User: A glutamate on one helix of my target holds a nanobody loop through hydrogen bonds to both backbone and side chain. The target is the Radical SAM core domain of tRNA-2-methylthio-N(6)-dimethylallyladenosine synthase from Campylobacter jejuni.

Target: RNSIYKSYINISIGCDKHCTYCIVPHTRGDEISIPFNIIYKEAQKAIEKGAKEIFLLGQNVNNYGKRFRNEHKKMDFSDLLEELSTIEGLERIRFTSPHPLHMDDKFLEVFANNPKVCKSMHMPLQSGSSEILKAMKRGYTKEWYLNRALKLRELCPNVSISTDIIVAFPGESEKDFEETVDVLEKVRFEQIFSFKYSKRPLTKAATMPNQIDEEIASRRLSTLQNRHSEILDK

Starting nanobody: QVQLVESGGGLVQAGGSLRLSCAASGFTSRNKTRAWFRRAPGKEREFVAAILRLSELTFYTDSVKGRFTISRDHAKNTVSLQMNSLRPEDTAVYYCATKYYGDNYAYWGQGTRVTVSA

Modelled complex:
Amino acid sequence: RNSIYKSYINISIGCDKHCTYCIVPHTRGDEISIPFNIIYKEAQKAIEKGAKEIFLLGQNVNNYGKRFRNEHKKMDFSDLLEELSTIEGLERIRFTSPHPLHMDDKFLEVFANNPKVCKSMHMPLQSGSSEILKAMKRGYTKEWYLNRALKLRELCPNVSISTDIIVAFPGESEKDFEETVDVLEKVRFEQIFSFKYSKRPLTKAATMPNQIDEEIASRRLSTLQNRHSEILDK
Amino acid sequence: QVQLVESGGGLVQAGGSLRLSCAASGFTSRNKTRAWFRRAPGKEREFVAAILRLSELTFYTDSVKGRFTISRDHAKNTVSLQMNSLRPEDTAVYYCATKYYGDNYAYWGQGTRVTVSA
């Protein structure tokens, strides 16, 4: 109702990521990109019906183009953003769930320079510790994440960056937690969504050794949230 | 700085074929859509066909579907319009145009004349 001019468009089905804390990979097949001509036609119809904004959906939208069910002209997510922007009447493109692993230079440059792409980037960190990221099977290191986030701020000074952080993932030491705080201080996220790790049935993380005591988890969450509040304090 | 030059126009009998070409200079990596428009005597300019730069998805006005084909030659940085089964109603000056991110075509060629005799 409040934004009757918004339309949601799927660009992929399934997920290729196997994060140890997520149930989705166990219940879905491999990631398959939807052919661009279908996405374009759906977007065009939405605009013809009065939409001004499209919202691209997928589990890892910036992995688009990795695999199609049938042969198709190769297009990645950056190409998709650029070509969708040619639709007359389209004013804004947003997307869900970009994955930091796939934030290459081409993607960041298109994001920054395309005037129809909304300058809001959700970059799920999960942990600032490369050891914990490895245990989570995130596919990137602290150094990669920092490089991508800081490059994004360089290219797009007006960007709003938000993130997800899990504290007290099994095996997280105090040093590992300090690495997460270090990333927070360096990137200075406009928004964080932070959670204590919670066991979930059917996930590999639930069976891992070195589960973290609840009191420690609560203190880490409070520490993180308090530090973020101080960063936001003008 | 972008310059568009059309070629391939001429006189042809109804039922015949022509191939128009549009060469671009001044670089087009930022130009997203290449299109053909036409202006018939006494009428307003109308859209004929377009091709997207990367996907090469094509669009046609209804009156030319099945008869005209737009294509891209990346090596020569040209866009062509193959016009088959020409009709007297196709008589017009044909313009090549391109646009960037905006909704309007910003760059236009000088046009090439196509005359289809009965």
């Amino acid at each position: 109702r409040n934004s009757i001019y918004k339309s949601y468009i799927n660009i992929s089905i399934g997920c290729d990521k196997h994060c140890t804390y997520c149930i989705v990979p166990h219940t879905r097949g491999d990631e398959i990109s939807i052919p661009f001509n279908i996405i374009y036609k759906e977007a065009q119809k939405a605009i013809e019906k009065g939409a001004k904004e499209i919202f691209l959906l997928g589990q890892n939208v910036n992995n688009y183009g990795k695999r199609f069910r049938n042969e198709h002209k190769k297009m990645d997510f950056s190409d998709l953003l650029e070509e969708l922007s040619t639709i007359e009447g389209l004013e804004r493109i947003r997307f869900t769930s970009p994955h930091p692993l796939h934030m290459d230079d081409k993607f960041l440059e298109v994001f920054a320079n395309n005037p129809k792409v909304c300058k809001s980037m959700h970059m799920p960190l999960q942990s600032g510790s490369s050891e914990i990221l490895k245990a989570m099977k995130r596919g990137y290191t602290k150094e990669w994440y920092l490089n991508r986030a800081l490059k994004l701020r360089e290219l797009c000074p007006n960007v709003s960056i938000s993130t997800d952080i899990i504290v007290a993932f099994p095996g997280e030491s105090e040093k590992d937690f300090e690495e997460t705080v270090d990333v927070l201080e360096k990137v200075r996220f406009e928004q964080i969504f932070s959670f204590k790790y919670s066991k979930r049935p059917l996930t590999k993380a639930a069976t891992m050794p070195n589960q973290i005591d609840e009191e420690i988890a609560s203190r880490r969450l409070s520490t993180l949230q308090n530090r973020h509040s101080e960063i936001l304090d003008k | 700085q972008v310059q568009l030059v059309e070629s391939g126009g001429g006189l042809v009998q109804a039922g015949g074929s022509l191939r128009l070409s549009c060469a671009a200079s001044g670089f087009t990596s930022r130009n997203k859509t290449r299109a053909w428009f036409r202006r018939a005597p006494g009428k307003e300019r109308e859209f004929v066909a377009a091709i997207l730069r990367l996907s090469e998805l094509t669009f046609y006005t209804d009156s030319v579907k099945g008869r005209f084909t737009i294509s891209r030659d990346h090596a020569k940085n040209t866009v062509s319009l193959q016009m088959n089964s020409l009709r007297p109603e196709d008589t017009a000056v044909y313009y090549c145009a391109t646009k960037y991110y905006g909704d309007n075509y910003a760059y236009w060629g000088q046009g090439t004349r196509v005359t289809v005799s009965a």

Advisor: That glutamate is target E83, and the loop is the binder's CDR2. Numbering runs sequentially along each chain, with no antibody scheme. All structures and binding outcomes here are computed, not measured.

User: Should I worry that S to F at position 55 of the binder hurts binding?

Advisor: Yes, binding is predicted to worsen greatly. Binder S55, in CDR2, sits against target F36 and M75 and hydrogen bonds to E83 through its hydroxyl and backbone. The variant has no reliable bound structure, plausibly because phenylalanine lacks the hydroxyl and needs more room.

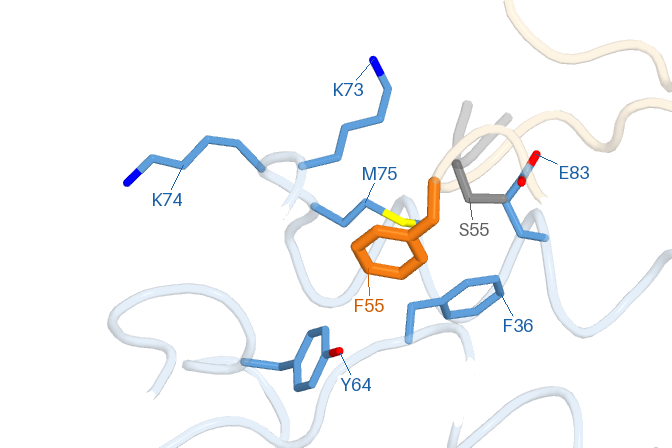
S to F at position 55, overlaid on the earlier pose, with the old side chain gray, the new one orange, and target residues including F36, M75 and E83 blue. Throughout, dashed lines are the polar contacts of just the one model drawn; the discussion ignores those that don't recur across predictions.

User: How does Y to S at position 101 fare against the starting design?

Advisor: It is predicted to fare far worse. Binder Y101, in CDR3, hydrogen bonds to target E82 and lies against E82, S85, N114 and P115. Serine is probably too small to span that patch, and the variant cannot be placed with confidence.

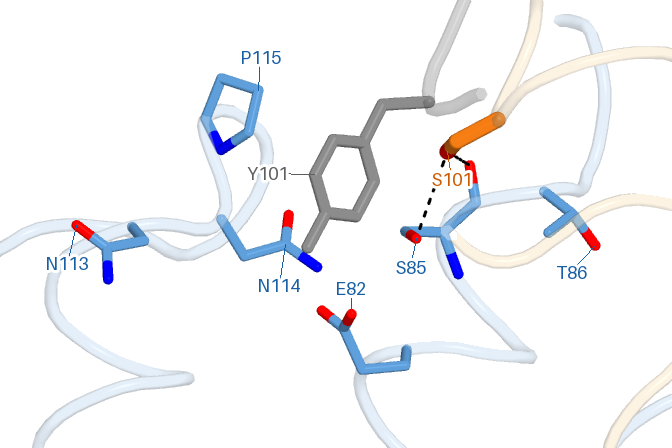
Y to S at position 101, near target E82, S85, N114 and P115.

User: Does L to W at position 52 reduce binding?

Advisor: Yes, predicted binding falls sharply. Binder L52, in CDR2, rests against target Y40 and E83. Tryptophan may be too bulky for that space, though there is no dependable pose to confirm it.

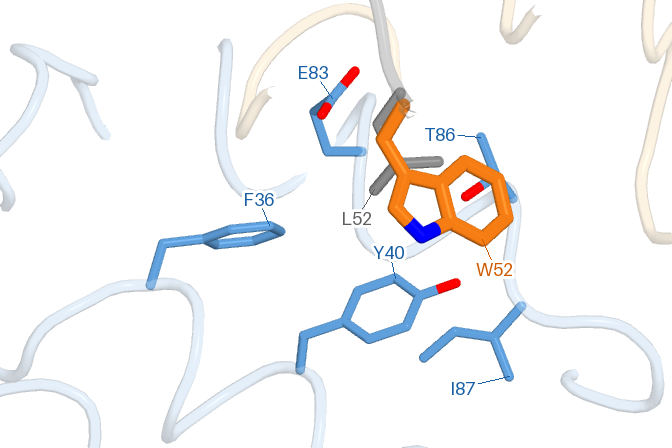
L to W at position 52, overlaid on the earlier pose near target Y40, E83 and T86.

User: In which direction does D to G at position 103 push binding?

Advisor: Steeply downward, in the prediction. Binder D103, in CDR3, touches target E88 and hydrogen bonds to the backbone of G89. The variant's placement is uncertain, but glycine removes the side chain and may also loosen the loop.

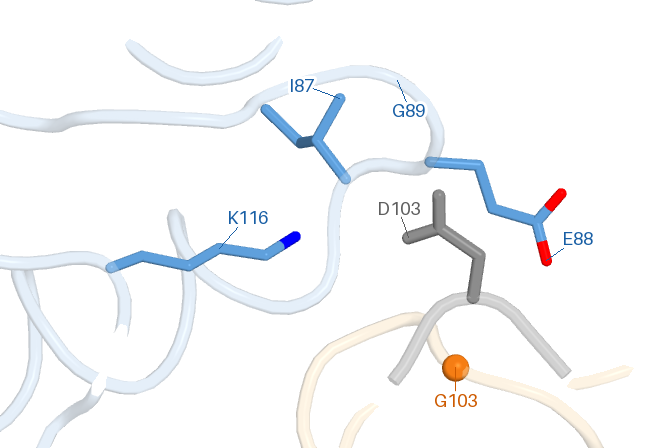
D to G at position 103, near target E88, G89 and K116.

User: Is T to M at position 33 a risk to binding?

Advisor: No, it is predicted to enhance binding greatly. Binder T33, in CDR1, only grazes target T86, whereas the longer methionine settles against it. Binder L52 also gains contact with T86, and binder E56 forms a salt bridge with target K73. Closer packing around T86 likely helps, and this becomes the best design so far.

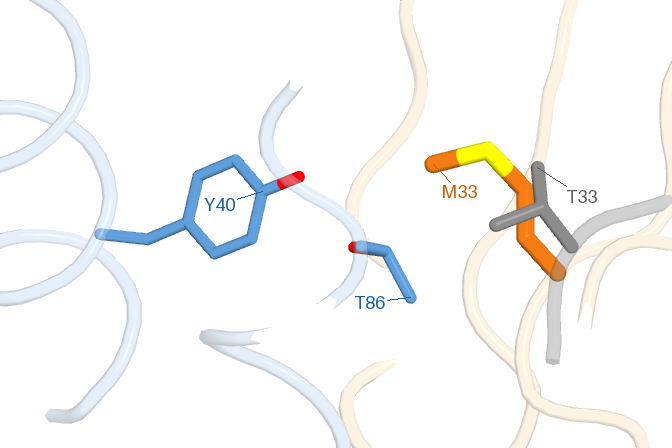
T to M at position 33, near target Y40 and T86.

User: With M33 kept, how does S to N at position 55 compare?

Advisor: It comes out far worse in the prediction. The binder's serine still touches target F36 and bonds to E83, while asparagine yields no trustworthy pose. Asparagine can hydrogen bond too, so polarity alone seems insufficient.

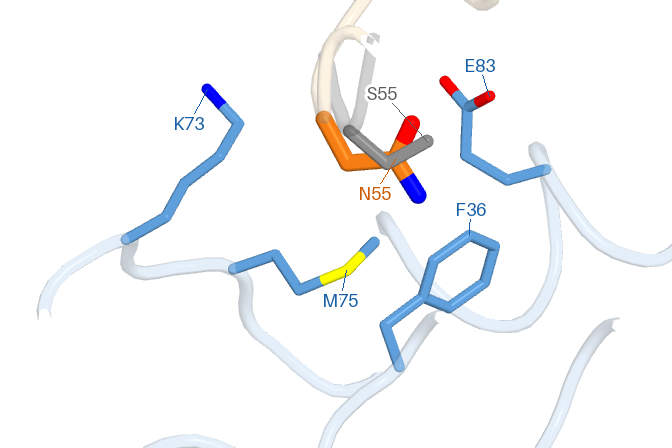
S to N at position 55, near target F36, M75 and E83.

User: Does S to K at position 55 weaken binding?

Advisor: Yes, modelled binding drops heavily. Lysine could in principle pair with target E83, the serine's partner, but no convincing complex emerges. Phenylalanine, asparagine and lysine are all larger than serine, which suggests a tight space suited to a small hydroxyl.

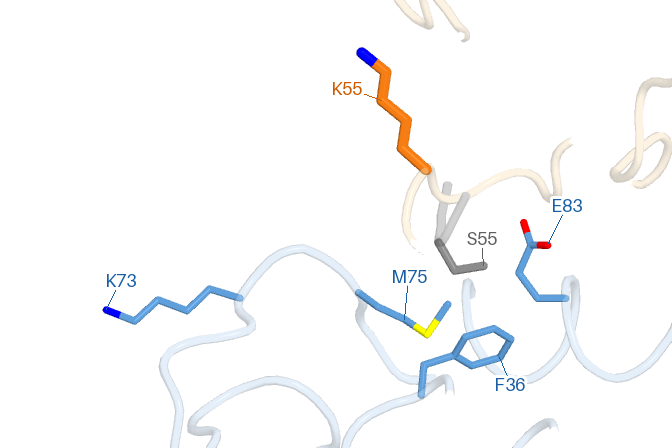
S to K at position 55, near target F36, K73 and E83.

User: Which way does K to V at position 99 move binding?

Advisor: Far downward, as computed. Binder K99, in CDR3, lies along target T86 and hydrogen bonds to its backbone. Valine's short side chain cannot donate that bond, which may be why the variant has no clear placement.

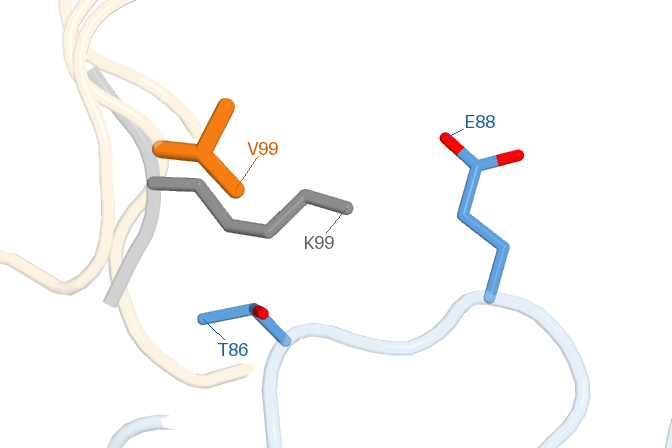
K to V at position 99, overlaid on the earlier pose near target T86 and E88.

User: Should I be concerned about Y to R at position 100?

Advisor: No, binding is expected to improve. Binder Y100, in CDR3, hardly reaches target T86, while arginine forms a salt bridge with target E82. That charge pairing probably outweighs the loss of packing between binder E56 and target K73. R100 joins M33 in the best design so far.

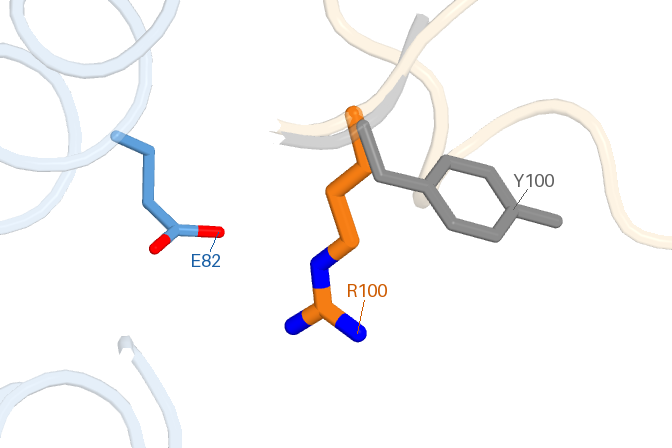
Y to R at position 100, near target E82.

User: How does M to E at position 33 fare against the best design so far?

Advisor: It is predicted to fare worse. Methionine rests against target T86, but glutamate only brushes it. Binder E56 regains its packing against target K73, yet a charged tip seems a poor substitute for methionine's nonpolar contact.

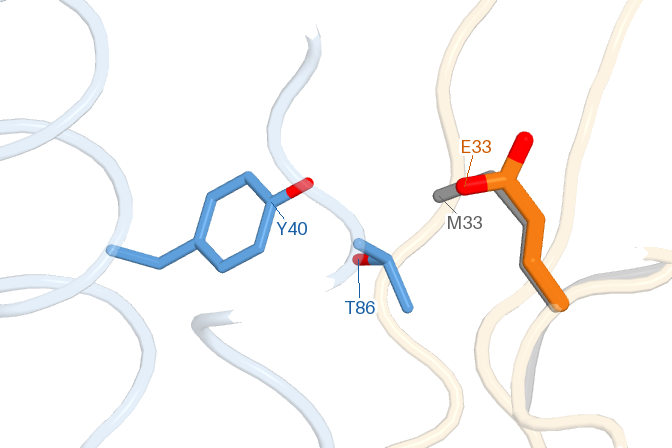
M to E at position 33, near target Y40 and T86.

User: Does L to Y at position 54 reduce binding?

Advisor: Yes, by a large predicted margin. Binder L54, in CDR2, touches target M75 and D79. Tyrosine keeps D79 and the backbone hydrogen bond to E83, but leans on E83 in place of M75. Binder S55 also loses target M75, and binder R100 loses its salt bridge, so the larger ring may shift the whole fit.

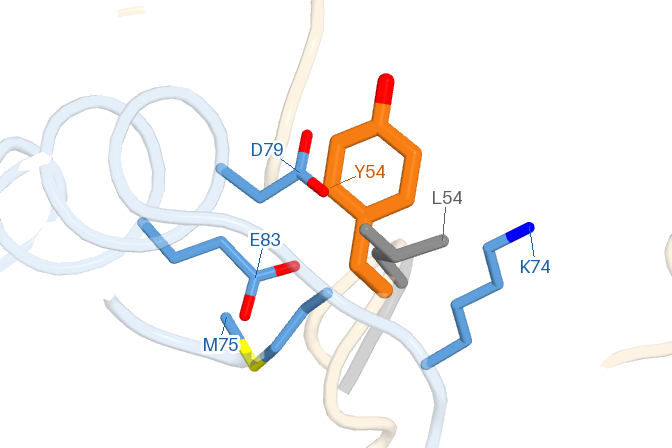
L to Y at position 54, near target M75, D79 and E83.

User: Where does K to N at position 99 push binding?

Advisor: Sharply downward, by prediction. In the best design so far, binder K99 has a salt bridge to target E88 as well as its T86 contacts. Asparagine makes no lasting contact. Binder N104 takes over at T86, but binder R100 loses target E82, and binder Y101 trades target S85 for N113. Together with the valine trial, this suggests that lysine's reach and charged tip matter.

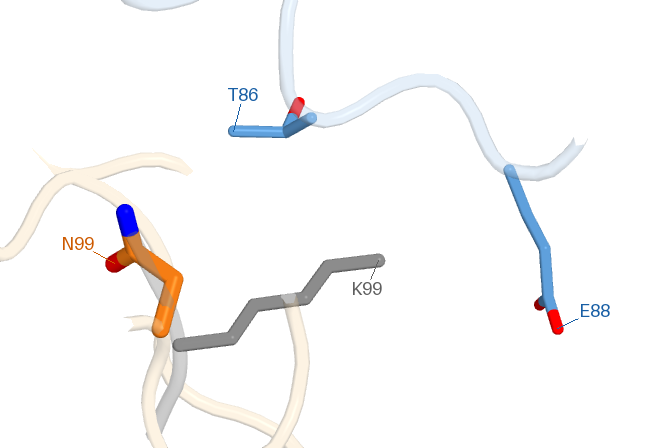
K to N at position 99, near target T86 and E88.

User: Might R to E at position 34 damage binding?

Advisor: No, predicted binding stays about the same. Neither residue at this CDR1 position keeps contact with the target, which probably explains why reversing the charge is tolerated. Binder E56 gains packing against target K73, but the change is not carried forward.

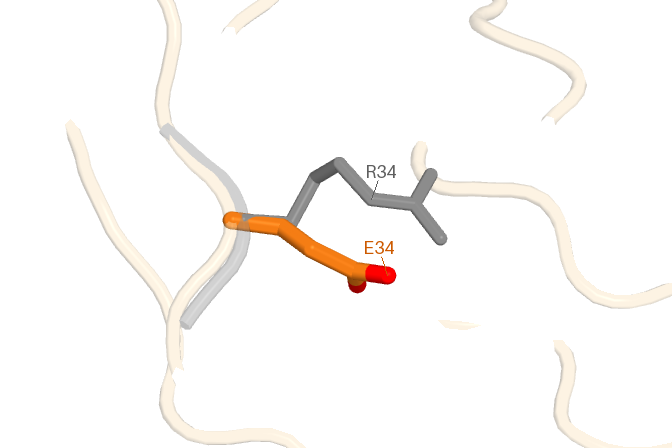
R to E at position 34, with no target residue close enough to draw.

User: How does the variant with F to T at position 59 compare?

Advisor: Its predicted binding is worse. Binder F59, in CDR2, lies against target Y40, whereas threonine only skims Y40 and Q44. Binder S55, R100 and Y101 lose target M75, E82 and S85 respectively. A new salt bridge from binder D103 to target K116 apparently cannot compensate.

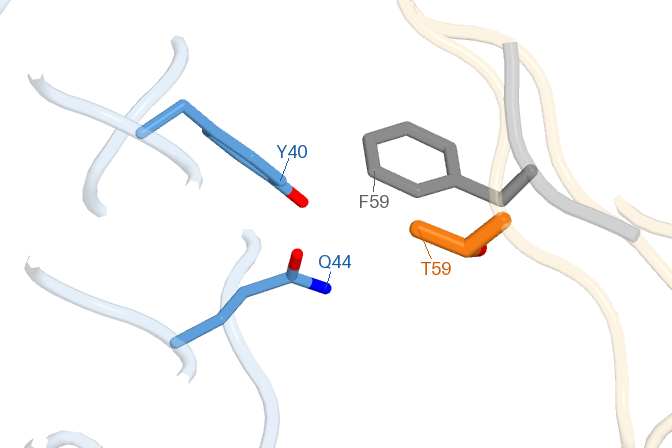
F to T at position 59, near target Y40 and Q44.

User: Does M to F at position 33 lower binding?

Advisor: Yes, the computed drop is large. Phenylalanine touches target T86 as methionine does, and binder L54 gains packing against target E83, so the contacts do not explain this result.

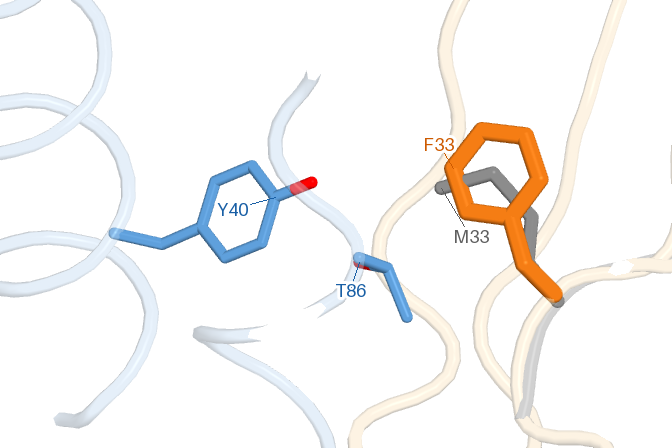
M to F at position 33, near target Y40 and T86.

User: In which direction does L to Q at position 57 take binding?

Advisor: Far downward, as modelled. Binder L57, in CDR2, touches target N37 and Y40, and glutamine keeps only N37. Binder E56 gains packing against target K73, but losing the nonpolar cover on Y40's ring likely matters more.

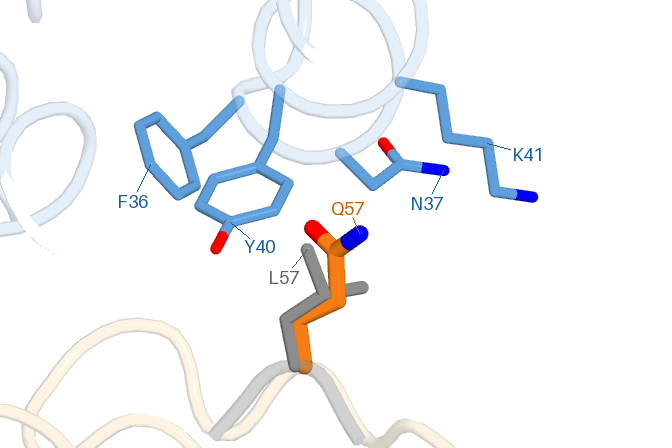
L to Q at position 57, near target F36, N37 and Y40.

User: Which design ranks highest overall?

Advisor: The one carrying T to M at position 33 and Y to R at position 100. It is predicted to bind far better than the start, with moderate confidence in the modelled interface.

Its sequence: QVQLVESGGGLVQAGGSLRLSCAASGFTSRNKMRAWFRRAPGKEREFVAAILRLSELTFYTDSVKGRFTISRDHAKNTVSLQMNSLRPEDTAVYYCATKRYGDNYAYWGQGTRVTVSA

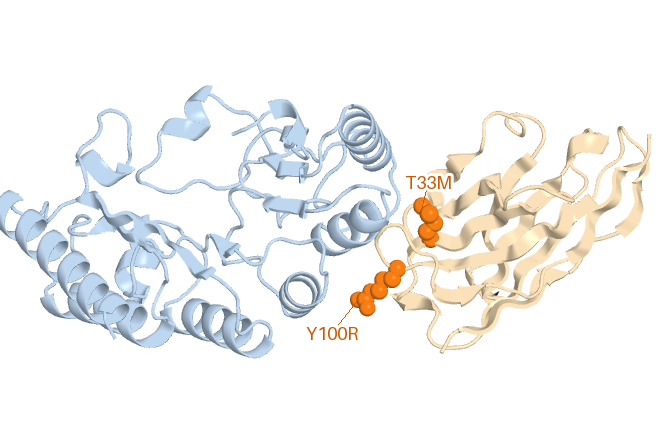
The final complex, with the target pale blue, the binder pale orange, and the side chains that differ from the start as orange spheres.

User: What does this target want from a binder?

Advisor: The predictions favor a closely fitted CDR2, with a small serine at 55 bonding to target E83 and leucine at 54 against target M75 and D79. Nonpolar binder L52, L57 and F59 surround target Y40. In CDR1, methionine at 33 suits target T86 better than threonine, glutamate or phenylalanine does.

In CDR3, they favor long positive side chains, with K99 reaching target T86 and E88, and R100 pairing with target E82. Binder Y101 supplies a broad ring and a hydroxyl, and binder D103 bonds to the backbone of target G89.

They argue against extra bulk at binder positions 52, 54 and 55, polar replacements at 57 and 59, and shorter side chains at 99, 101 and 103.